Designing a nanobody against the nitrite reductase subunit NirD

A tryptophan sits in a loop of NirD, the nitrite reductase small subunit from Nitrospirota, and offers a binder the largest side chain of the site we will look at. Nearby are a loop running from a methionine through two glycines to a proline, and a patch of acidic residues. Every structure and every effect on binding described here was predicted by computer, not measured.

The target sequence: MPNFIPVADLKDIPPGTAKVVSVRDVEVALFNLEGAIFAIDNMCQHAGGPLGEGTIKGDIVICPWHGYRYHIKTGQYVKNPEMSVACYPVKVEDGKISVAVAP

The starting nanobody: EVQLVESGGGLVQAGGSLRLSCAASGSILALNINRWYRQAPGKQRELVASINFKGITGYVDSVKGRFTISRDNAENTLYLQMNSLKPEDTAVYYCWDYVSSGGGSRYWGQGTQVTVSS

Modelled complex:
Amino acid sequence: MPNFIPVADLKDIPPGTAKVVSVRDVEVALFNLEGAIFAIDNMCQHAGGPLGEGTIKGDIVICPWHGYRYHIKTGQYVKNPEMSVACYPVKVEDGKISVAVAP
Amino acid sequence: EVQLVESGGGLVQAGGSLRLSCAASGSILALNINRWYRQAPGKQRELVASINFKGITGYVDSVKGRFTISRDNAENTLYLQMNSLKPEDTAVYYCWDYVSSGGGSRYWGQGTQVTVSS
């Protein structure tokens, strides 16, 4: 019953890279971790920096503005797990990536 | 109702400066995350700069050192000071307000045109 919206082709996001897409007026950072796609809100909780432009180290993304680190698979801020950015359901079918963002 | 009204756009020669303003009503900007976005003709809208509720700022690389985002709490107004303007800065500039209460609400202004001639 989640409304999955097609947002990208899998081939456009090679392993170890990210892409920022817009879904229902929300910026979402898509990450390819060894062939699996994860989706978190693109807005860093510190100053609003774009997480999808950050440095990927393993399953951690480092915000490009002030170095805040987030777990890509869950959206949790590394230094305080109770702080997080939203994590969104992803579906990959026939090389197409779809994301569900609640209204 | 949140309303965001941009002003200060116009035509300017390369190397020049402009200061954009965004007057807000129905939201207290100082409590929020605010951004400027821009959209050039035929291009996707892109982030320019952001400021959080503590006044901490961030910028995309293409504008670092040239643009300054700021906020006047008494006037409930967001600013973008744009210096050393280049033709590639030509775009409609949008004010943006993020109200985190209730799971987050996002509000857009109507935009103001900036045109930088070579």
């Amino acid at each position: 019953m989640p409304n999955f919206i097609p947002v990208a082709d899998l081939k456009d996001i090679p392993p170890g890279t990210a892409k920022v897409v817009s879904v229902r007026d929300v910026e979402v950072a898509l990450f390819n971790l060894e062939g699996a796609i994860f989706a978190i809100d693109n807005m860093c909780q510190h100053a609003g920096g774009p997480l999808g432009e950050g440095t990927i180290k393993g399953d951690i993304v480092i915000c490009p503005w002030h170095g805040y680190r987030y777990h890509i698979k869950t959206g949790q801020y590394v230094k305080n797990p109770e702080m997080s950015v939203a994590c969104y359901p992803v579906k990959v079918e026939d090389g197409k990536i779809s994301v569900a963002v609640a209204p | 109702e949140v309303q965001l009204v941009e002003s200060g756009g116009g035509l300017v020669q390369a190397g020049g400066s402009l200061r954009l303003s965004c007057a807000a009503s129905g939201s207290i900007l100082a409590l929020n995350i605010n951004r400027w976005y821009r959209q050039a003709p035929g291009k996707q809208r892109e982030l320019v700069a952001s400021i959080n509720f503590k006044g901490i700022t961030g910028y995309v690389d293409s504008v670092k050192g040239r643009f300054t985002i700021s906020r006047d709490n008494a006037e409930n107004t967001l600013y973008l000071q744009m210096n050393s303007l280049k033709p590639e800065d030509t775009a409609v500039y949008y004010c943006w307000d993020y109200v985190s209460s209730g799971g987050g609400s996002r509000y857009w202004g109507q935009g103001t045109q900036v045109t930088v001639s070579s």

Residues are numbered sequentially along each chain, not by an antibody scheme. At the start, the binder's Arg35, Tyr37, Arg45, Arg106 and Trp108 met the target's acidic Asp25, Glu27 and Asp41. The binder's Ile33, Trp96 and Tyr98 gathered around target Met43, while CDR2 ran along target His46, Ala47, Trp65 and His66. Each variant was made from the best design so far and compared with it.

The first variant carried Arg35→Lys in CDR1, and predicted binding was far weaker. The arginine had formed a salt bridge with target Glu27, rested against Met43 and hydrogen-bonded to the backbone of Gly48. With lysine, the binder could not be placed reliably. The charge was unchanged, which suggests that arginine's reach and branched hydrogen-bonding tip mattered.

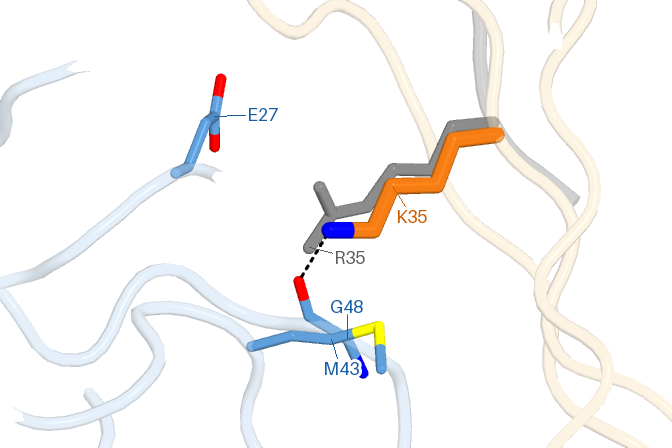
Arg35→Lys near target Glu27, Met43 and Gly48, with the old side chain gray, the new one orange and target residues blue. These views use one predicted model apiece and draw its polar contacts as dashes; the description keeps to bonds found in a majority of the models.

Tyr98→His/Arg106→Val, both in CDR3, was disfavored by the calculation. Tyr98 had leaned on target Met43, and Arg106 had touched target Val26 while pairing with Asp41. No dependable pose emerged. Valine cannot form a salt bridge and histidine offers less nonpolar surface, so either could have been responsible.

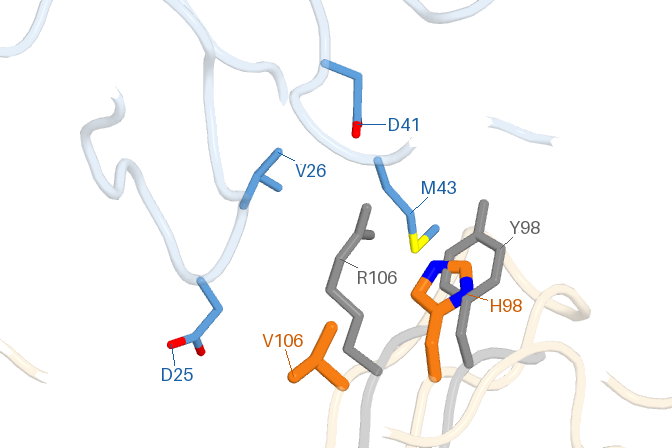
Tyr98→His/Arg106→Val with target Asp25, Val26, Asp41 and Met43.

With Ser50→Gly/Tyr59→Asp in CDR2, predicted binding was stronger, and this became the best design so far. Ser50 had hydrogen-bonded to the backbone of target Ala47 and pressed against Trp65, whereas glycine only grazed them. Position 59 kept its backbone hydrogen bond to target Trp65, and binder Ile56 gained contact with target His66. Removing a side chain may have let CDR2 settle more comfortably, though this pair alone could not assign the credit.

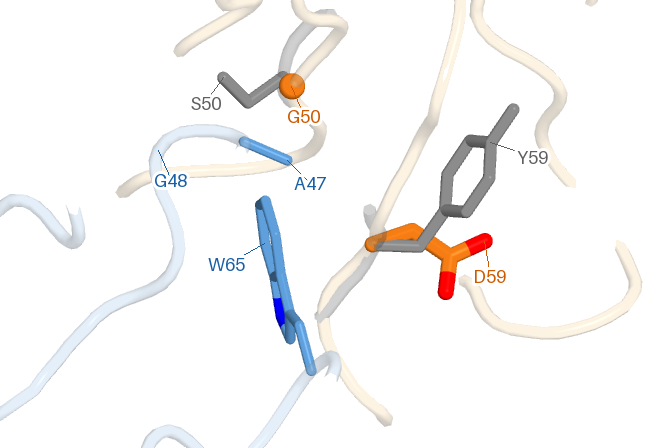
Ser50→Gly/Tyr59→Asp with target Ala47, Gly48 and Trp65.

Arg35→Ile/Gly58→Lys, made on that new background, was strongly disfavored. Isoleucine could not reproduce the arginine's bonds to target Glu27 and Gly48, and lysine put a long chain where CDR2's Gly58 had just brushed target Trp65. The model found no convincing pose, and the two effects could not be separated.

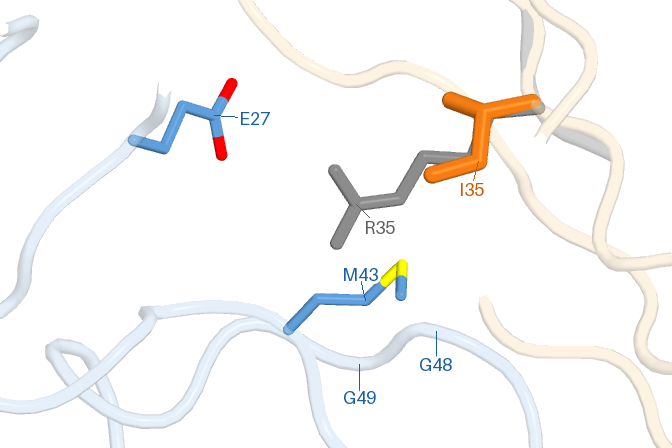
Arg35→Ile laid onto the earlier pose, with target Glu27, Met43, Gly48 and Gly49.

Gly58→Thr on its own made predicted binding much weaker. The glycine had made only faint contact with target Trp65, yet replacing it left the binder's position uncertain. Perhaps there was no room for a side chain, or the backbone needed a shape that glycine adopts most easily.

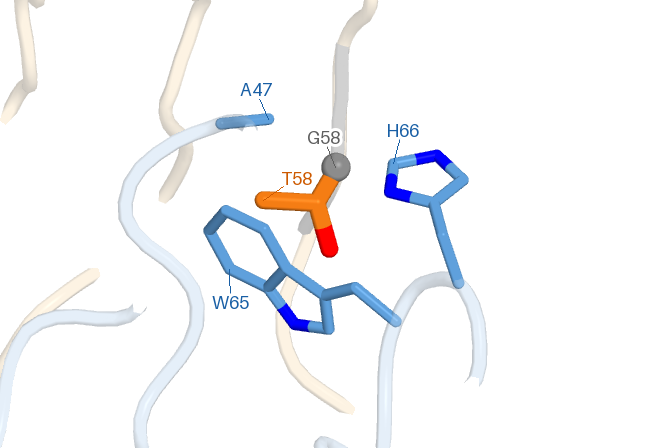
Gly58→Thr laid onto the earlier pose, with target Ala47, Trp65 and His66.

Next came Asn52→Asp in CDR2, which the calculation disfavored. Both side chains lay against target Ala47, but the hydrogen bond moved from the backbone of target His46 to that of Ala47, and binder Ile56 lost its contact with target His66. Asparagine can donate a hydrogen bond to a backbone carbonyl, whereas charged aspartate can only accept, which may explain the rearrangement.

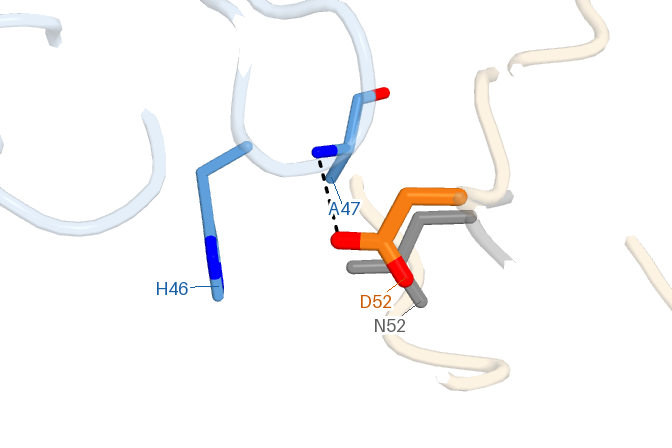
Asn52→Asp beside target His46 and Ala47.

For Arg35→Trp, predicted binding was far weaker. No trustworthy arrangement replaced the arginine's contacts with target Glu27, Met43 and Gly48. Tryptophan is large and can donate a hydrogen bond, but a rigid, neutral ring was apparently a poor substitute opposite a glutamate.

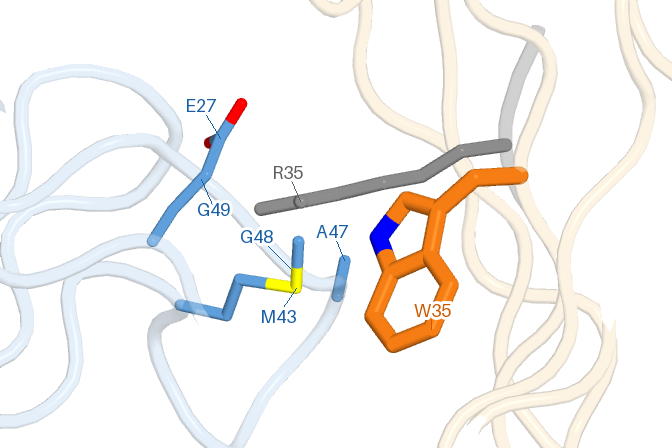
Arg35→Trp with target Glu27, Met43, Ala47, Gly48 and Gly49.

Asp59→Val/Tyr98→Trp left predicted binding about the same and was not carried forward. Valine kept the hydrogen bond to target Trp65, since position 59 made it through the backbone, and tryptophan lay on target Met43 as tyrosine had. Both positions seemed to tolerate these substitutions, although opposing effects could have cancelled.

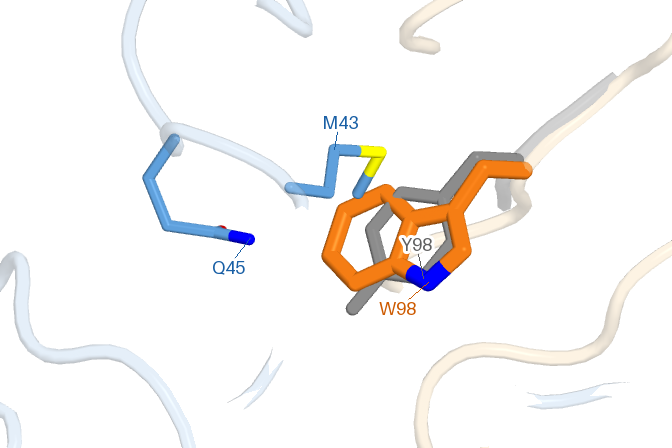
Tyr98→Trp beside target Met43 and Gln45.

The variant Arg35→Met/Ile56→Arg was disfavored by the calculation. The binder took a different pose, with Met35 against target Pro50 and Trp65 in place of the arginine's partners Glu27, Met43 and Gly48. In CDR2, position 56 moved from target His46 and His66 to Met43 and Ala47. Losing the salt bridge may have freed the binder to shift, though the new arginine could also have driven the move.

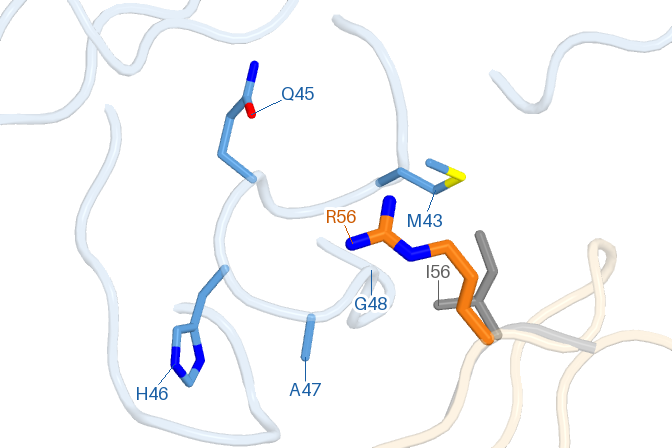
Ile56→Arg, with the old binder laid onto the new pose, near target Met43, Gln45, His46, Ala47 and Gly48.

Ile33→Val/Asp59→Arg gave weaker predicted binding. In CDR1, Ile33 had rested on target Met43, Gln45 and Ala47, while the shorter valine only skimmed Met43 and Gly48. Arg59 preserved the backbone hydrogen bond to target Trp65. The lost packing was the visible difference, but the charge reversal at position 59 may also have contributed.

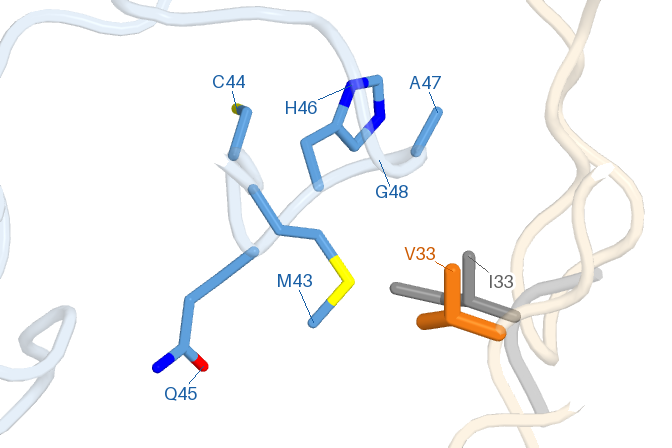
Ile33→Val along the target loop from Met43 to Gly48.

Gly50→Leu was heavily disfavored by the calculation. Glycine had sat lightly against target Ala47 and Trp65, and with leucine no reliable complex was found. A hydrophobic side chain might look attractive beside a tryptophan, but it needs somewhere to go, and this gap was probably too narrow.

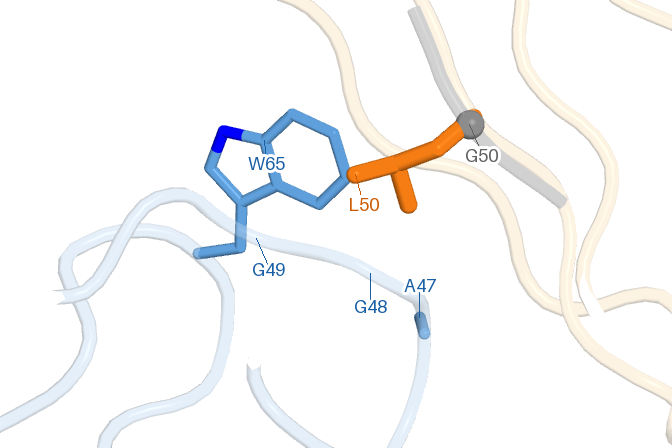
Gly50→Leu laid onto the earlier pose, with target Ala47, Gly48, Gly49 and Trp65.

With Asn52→Trp/Arg106→Ser, predicted binding became much weaker. Asn52 had bonded to the backbone of target His46 and touched Ala47, while Arg106 had engaged target Val26 and Asp41. The variant had no well-defined pose. Crowding at the loop and loss of the salt bridge were both plausible causes.

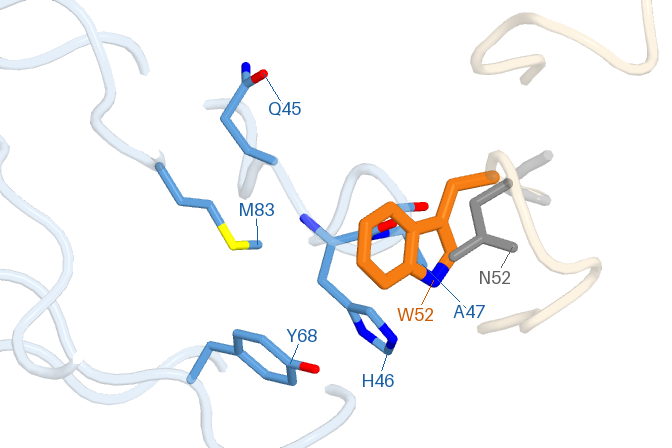
Asn52→Trp laid onto the earlier pose, with target Gln45, His46, Ala47, Tyr68 and Met83.

The single substitution Gly58→Ile was strongly disfavored. It put a branched side chain where glycine had scarcely met target Trp65, and the model could not settle on a placement. Nonpolar isoleucine fared like polar threonine, pointing to size or backbone shape more than polarity.

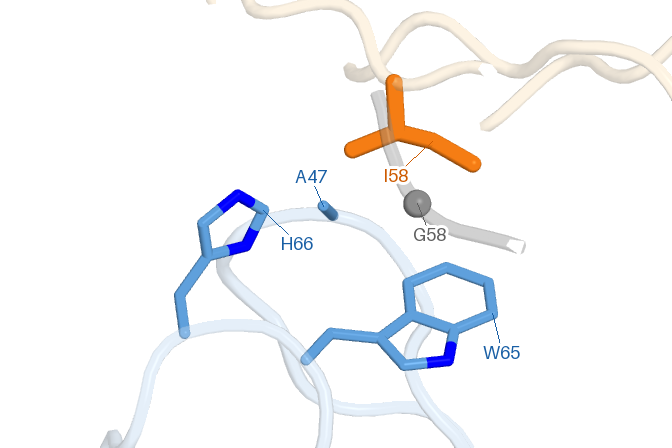
Gly58→Ile with target Ala47, Trp65 and His66.

Trp96→Ile, in CDR3, weakened predicted binding. The tryptophan had lain against target Met43, whereas isoleucine kept no consistent contact with the target. Methionine's sulfur and methyl group sit well against aromatic rings, and the smaller side chain probably could not reach them.

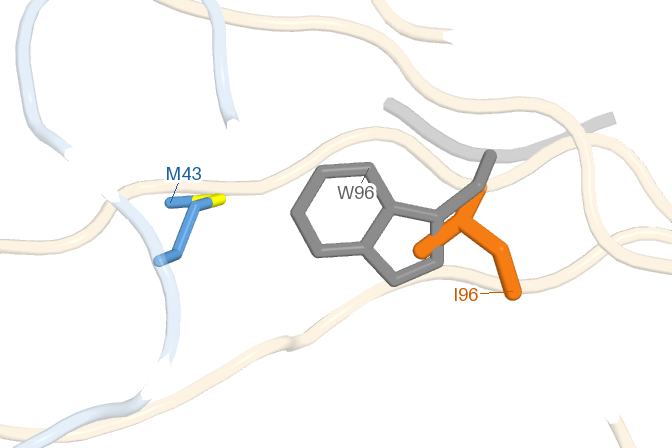
Trp96→Ile beside target Met43.

For the CDR2 pair Ile51→Val/Gly58→Phe, predicted binding was far weaker. Ile51 had only a glancing contact with target Ala47, as Gly58 had with target Trp65, and the variant yielded no credible pose. Given the single substitutions at position 58, phenylalanine was the likelier cause, though the valine was not tested alone.

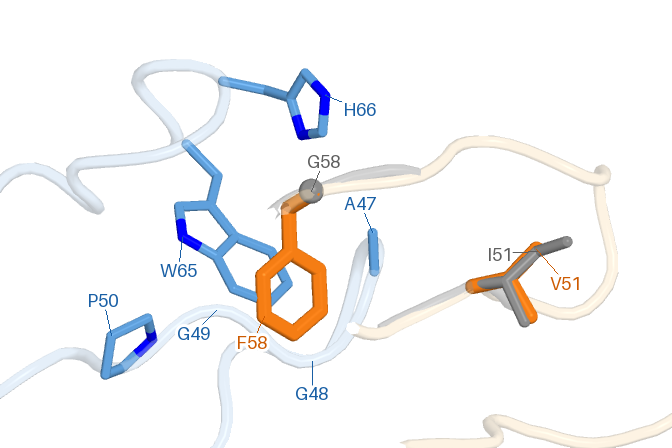
Ile51→Val/Gly58→Phe laid onto the earlier pose, with target Ala47 through Pro50, Trp65 and His66.

Gly50→Phe/Tyr98→Lys was sharply disfavored by the calculation. No pose could be trusted, so the old contacts were the only guide. A ring at position 50 probably crowded target Ala47 and Trp65, as leucine seemed to, while lysine put a charge where an aromatic ring had covered target Met43.

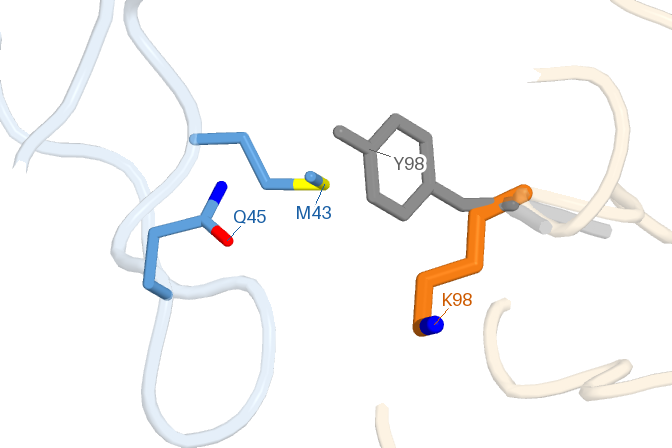
Tyr98→Lys laid onto the earlier pose, with target Met43 and Gln45.

Arg35→Phe/Tyr98→Trp produced much weaker predicted binding. Both original residues had touched target Met43, and the new complex was too uncertain to interpret. Tryptophan at position 98 had appeared tolerable in another pair, so suspicion fell on losing the arginine's bonds to target Glu27 and Gly48.

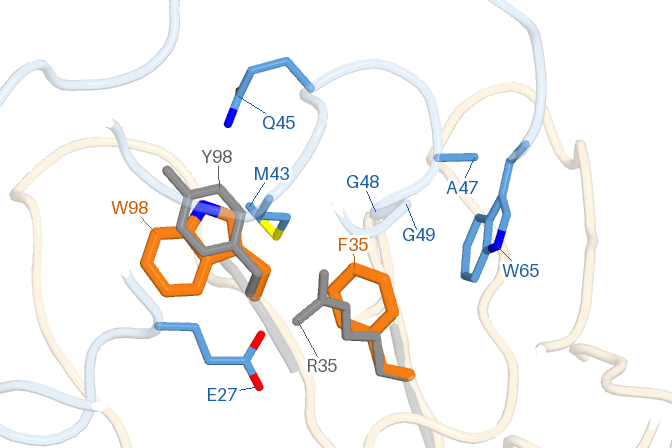
Arg35→Phe/Tyr98→Trp laid onto the earlier pose, with target Glu27, Met43, Gln45, Ala47, Gly48, Gly49 and Trp65.

Ile33→Phe in CDR1 was favored by the calculation and became the best design so far. Phenylalanine kept isoleucine's contacts with target Met43, Gln45 and Ala47 and extended them to His46 and Gly48. Binder Arg35 no longer leaned on target Met43 but retained its polar bonds. A broad, flat ring seemed well suited to this loop, where small residues leave the backbone accessible.

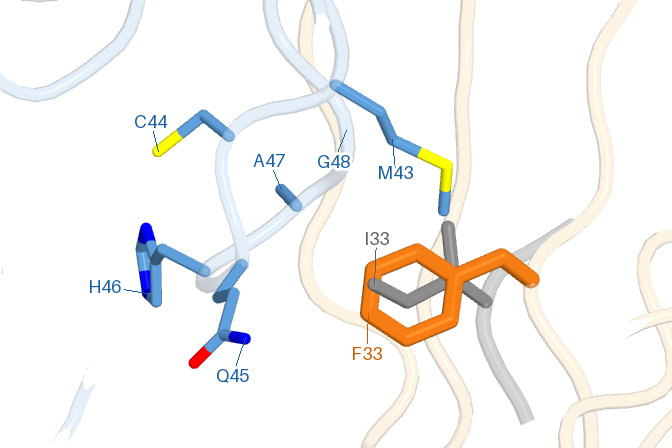
Ile33→Phe along the target loop from Met43 to Gly48.

Gly50→Ser restored the starting residue in the design that now carried Phe33, and predicted binding was far weaker. Serine regained its hydrogen bond to the backbone of target Ala47 and its contact with Trp65, and binder Arg35 touched target Met43 again. However, binder Asn52 stopped resting on target Ala47, and binder Thr57 lost its backbone hydrogen bond to target His66. This variant isolated the value of glycine here: even a small side chain making its own bond appeared to unseat its neighbors.

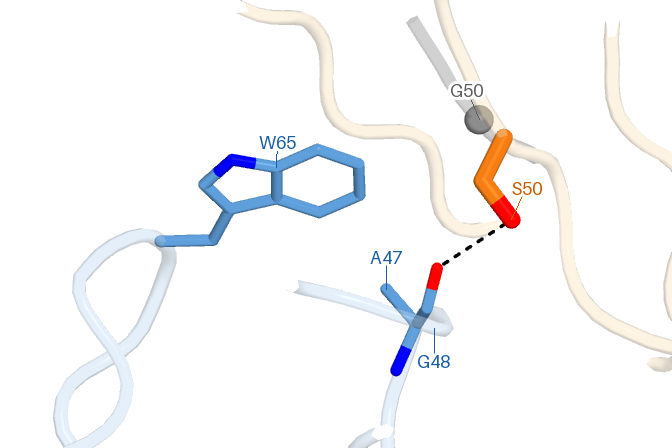
Gly50→Ser with target Ala47, Gly48 and Trp65.

The best design overall was therefore Ile33→Phe/Ser50→Gly/Tyr59→Asp. Its predicted binding was far stronger than that of the starting nanobody, and its interface was modelled with confidence.

Its sequence: EVQLVESGGGLVQAGGSLRLSCAASGSILALNFNRWYRQAPGKQRELVAGINFKGITGDVDSVKGRFTISRDNAENTLYLQMNSLKPEDTAVYYCWDYVSSGGGSRYWGQGTQVTVSS

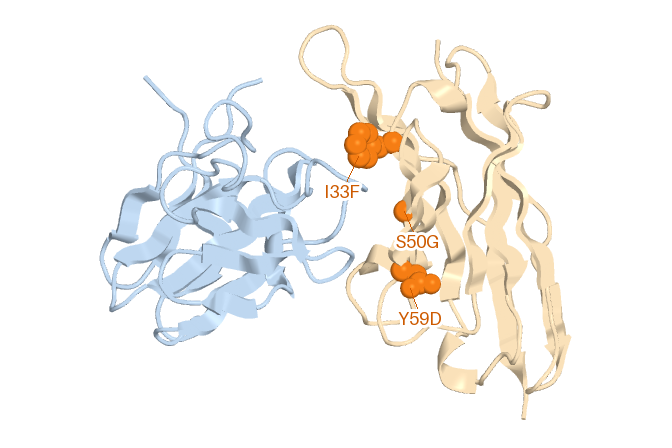
The final complex, with the target pale blue, the binder pale orange and the side chains that differ from the start as orange spheres.

So what did this target want from a binder? At the acidic patch, the predictions favored arginine at binder position 35, linking target Glu27 to the backbone of Gly48. Every variant that replaced it was disfavored, even the one with lysine. Binder Arg106 opposite target Asp41 also looked worth keeping, although it was only changed in pairs. The framework residues Tyr37, Leu47 and Trp108 contributed contacts but went untested.

Around target Met43 and its loop, the predictions favored aromatic rings: phenylalanine at binder position 33, tryptophan at 96, and tyrosine or perhaps tryptophan at 98. Along CDR2 they favored asparagine at 52, bonded to the target backbone, and glycine at both 50 and 58, next to target Trp65. Binder positions 57 and 59 bonded through their backbones, and no particular side chain was shown to be needed at 59.

The things to avoid, by these calculations, were giving up Arg35, shrinking the side chains around target Met43, putting an acid at position 52, and filling the space at either glycine. The favored binder covered the methionine loop broadly and left room beside the target's tryptophan.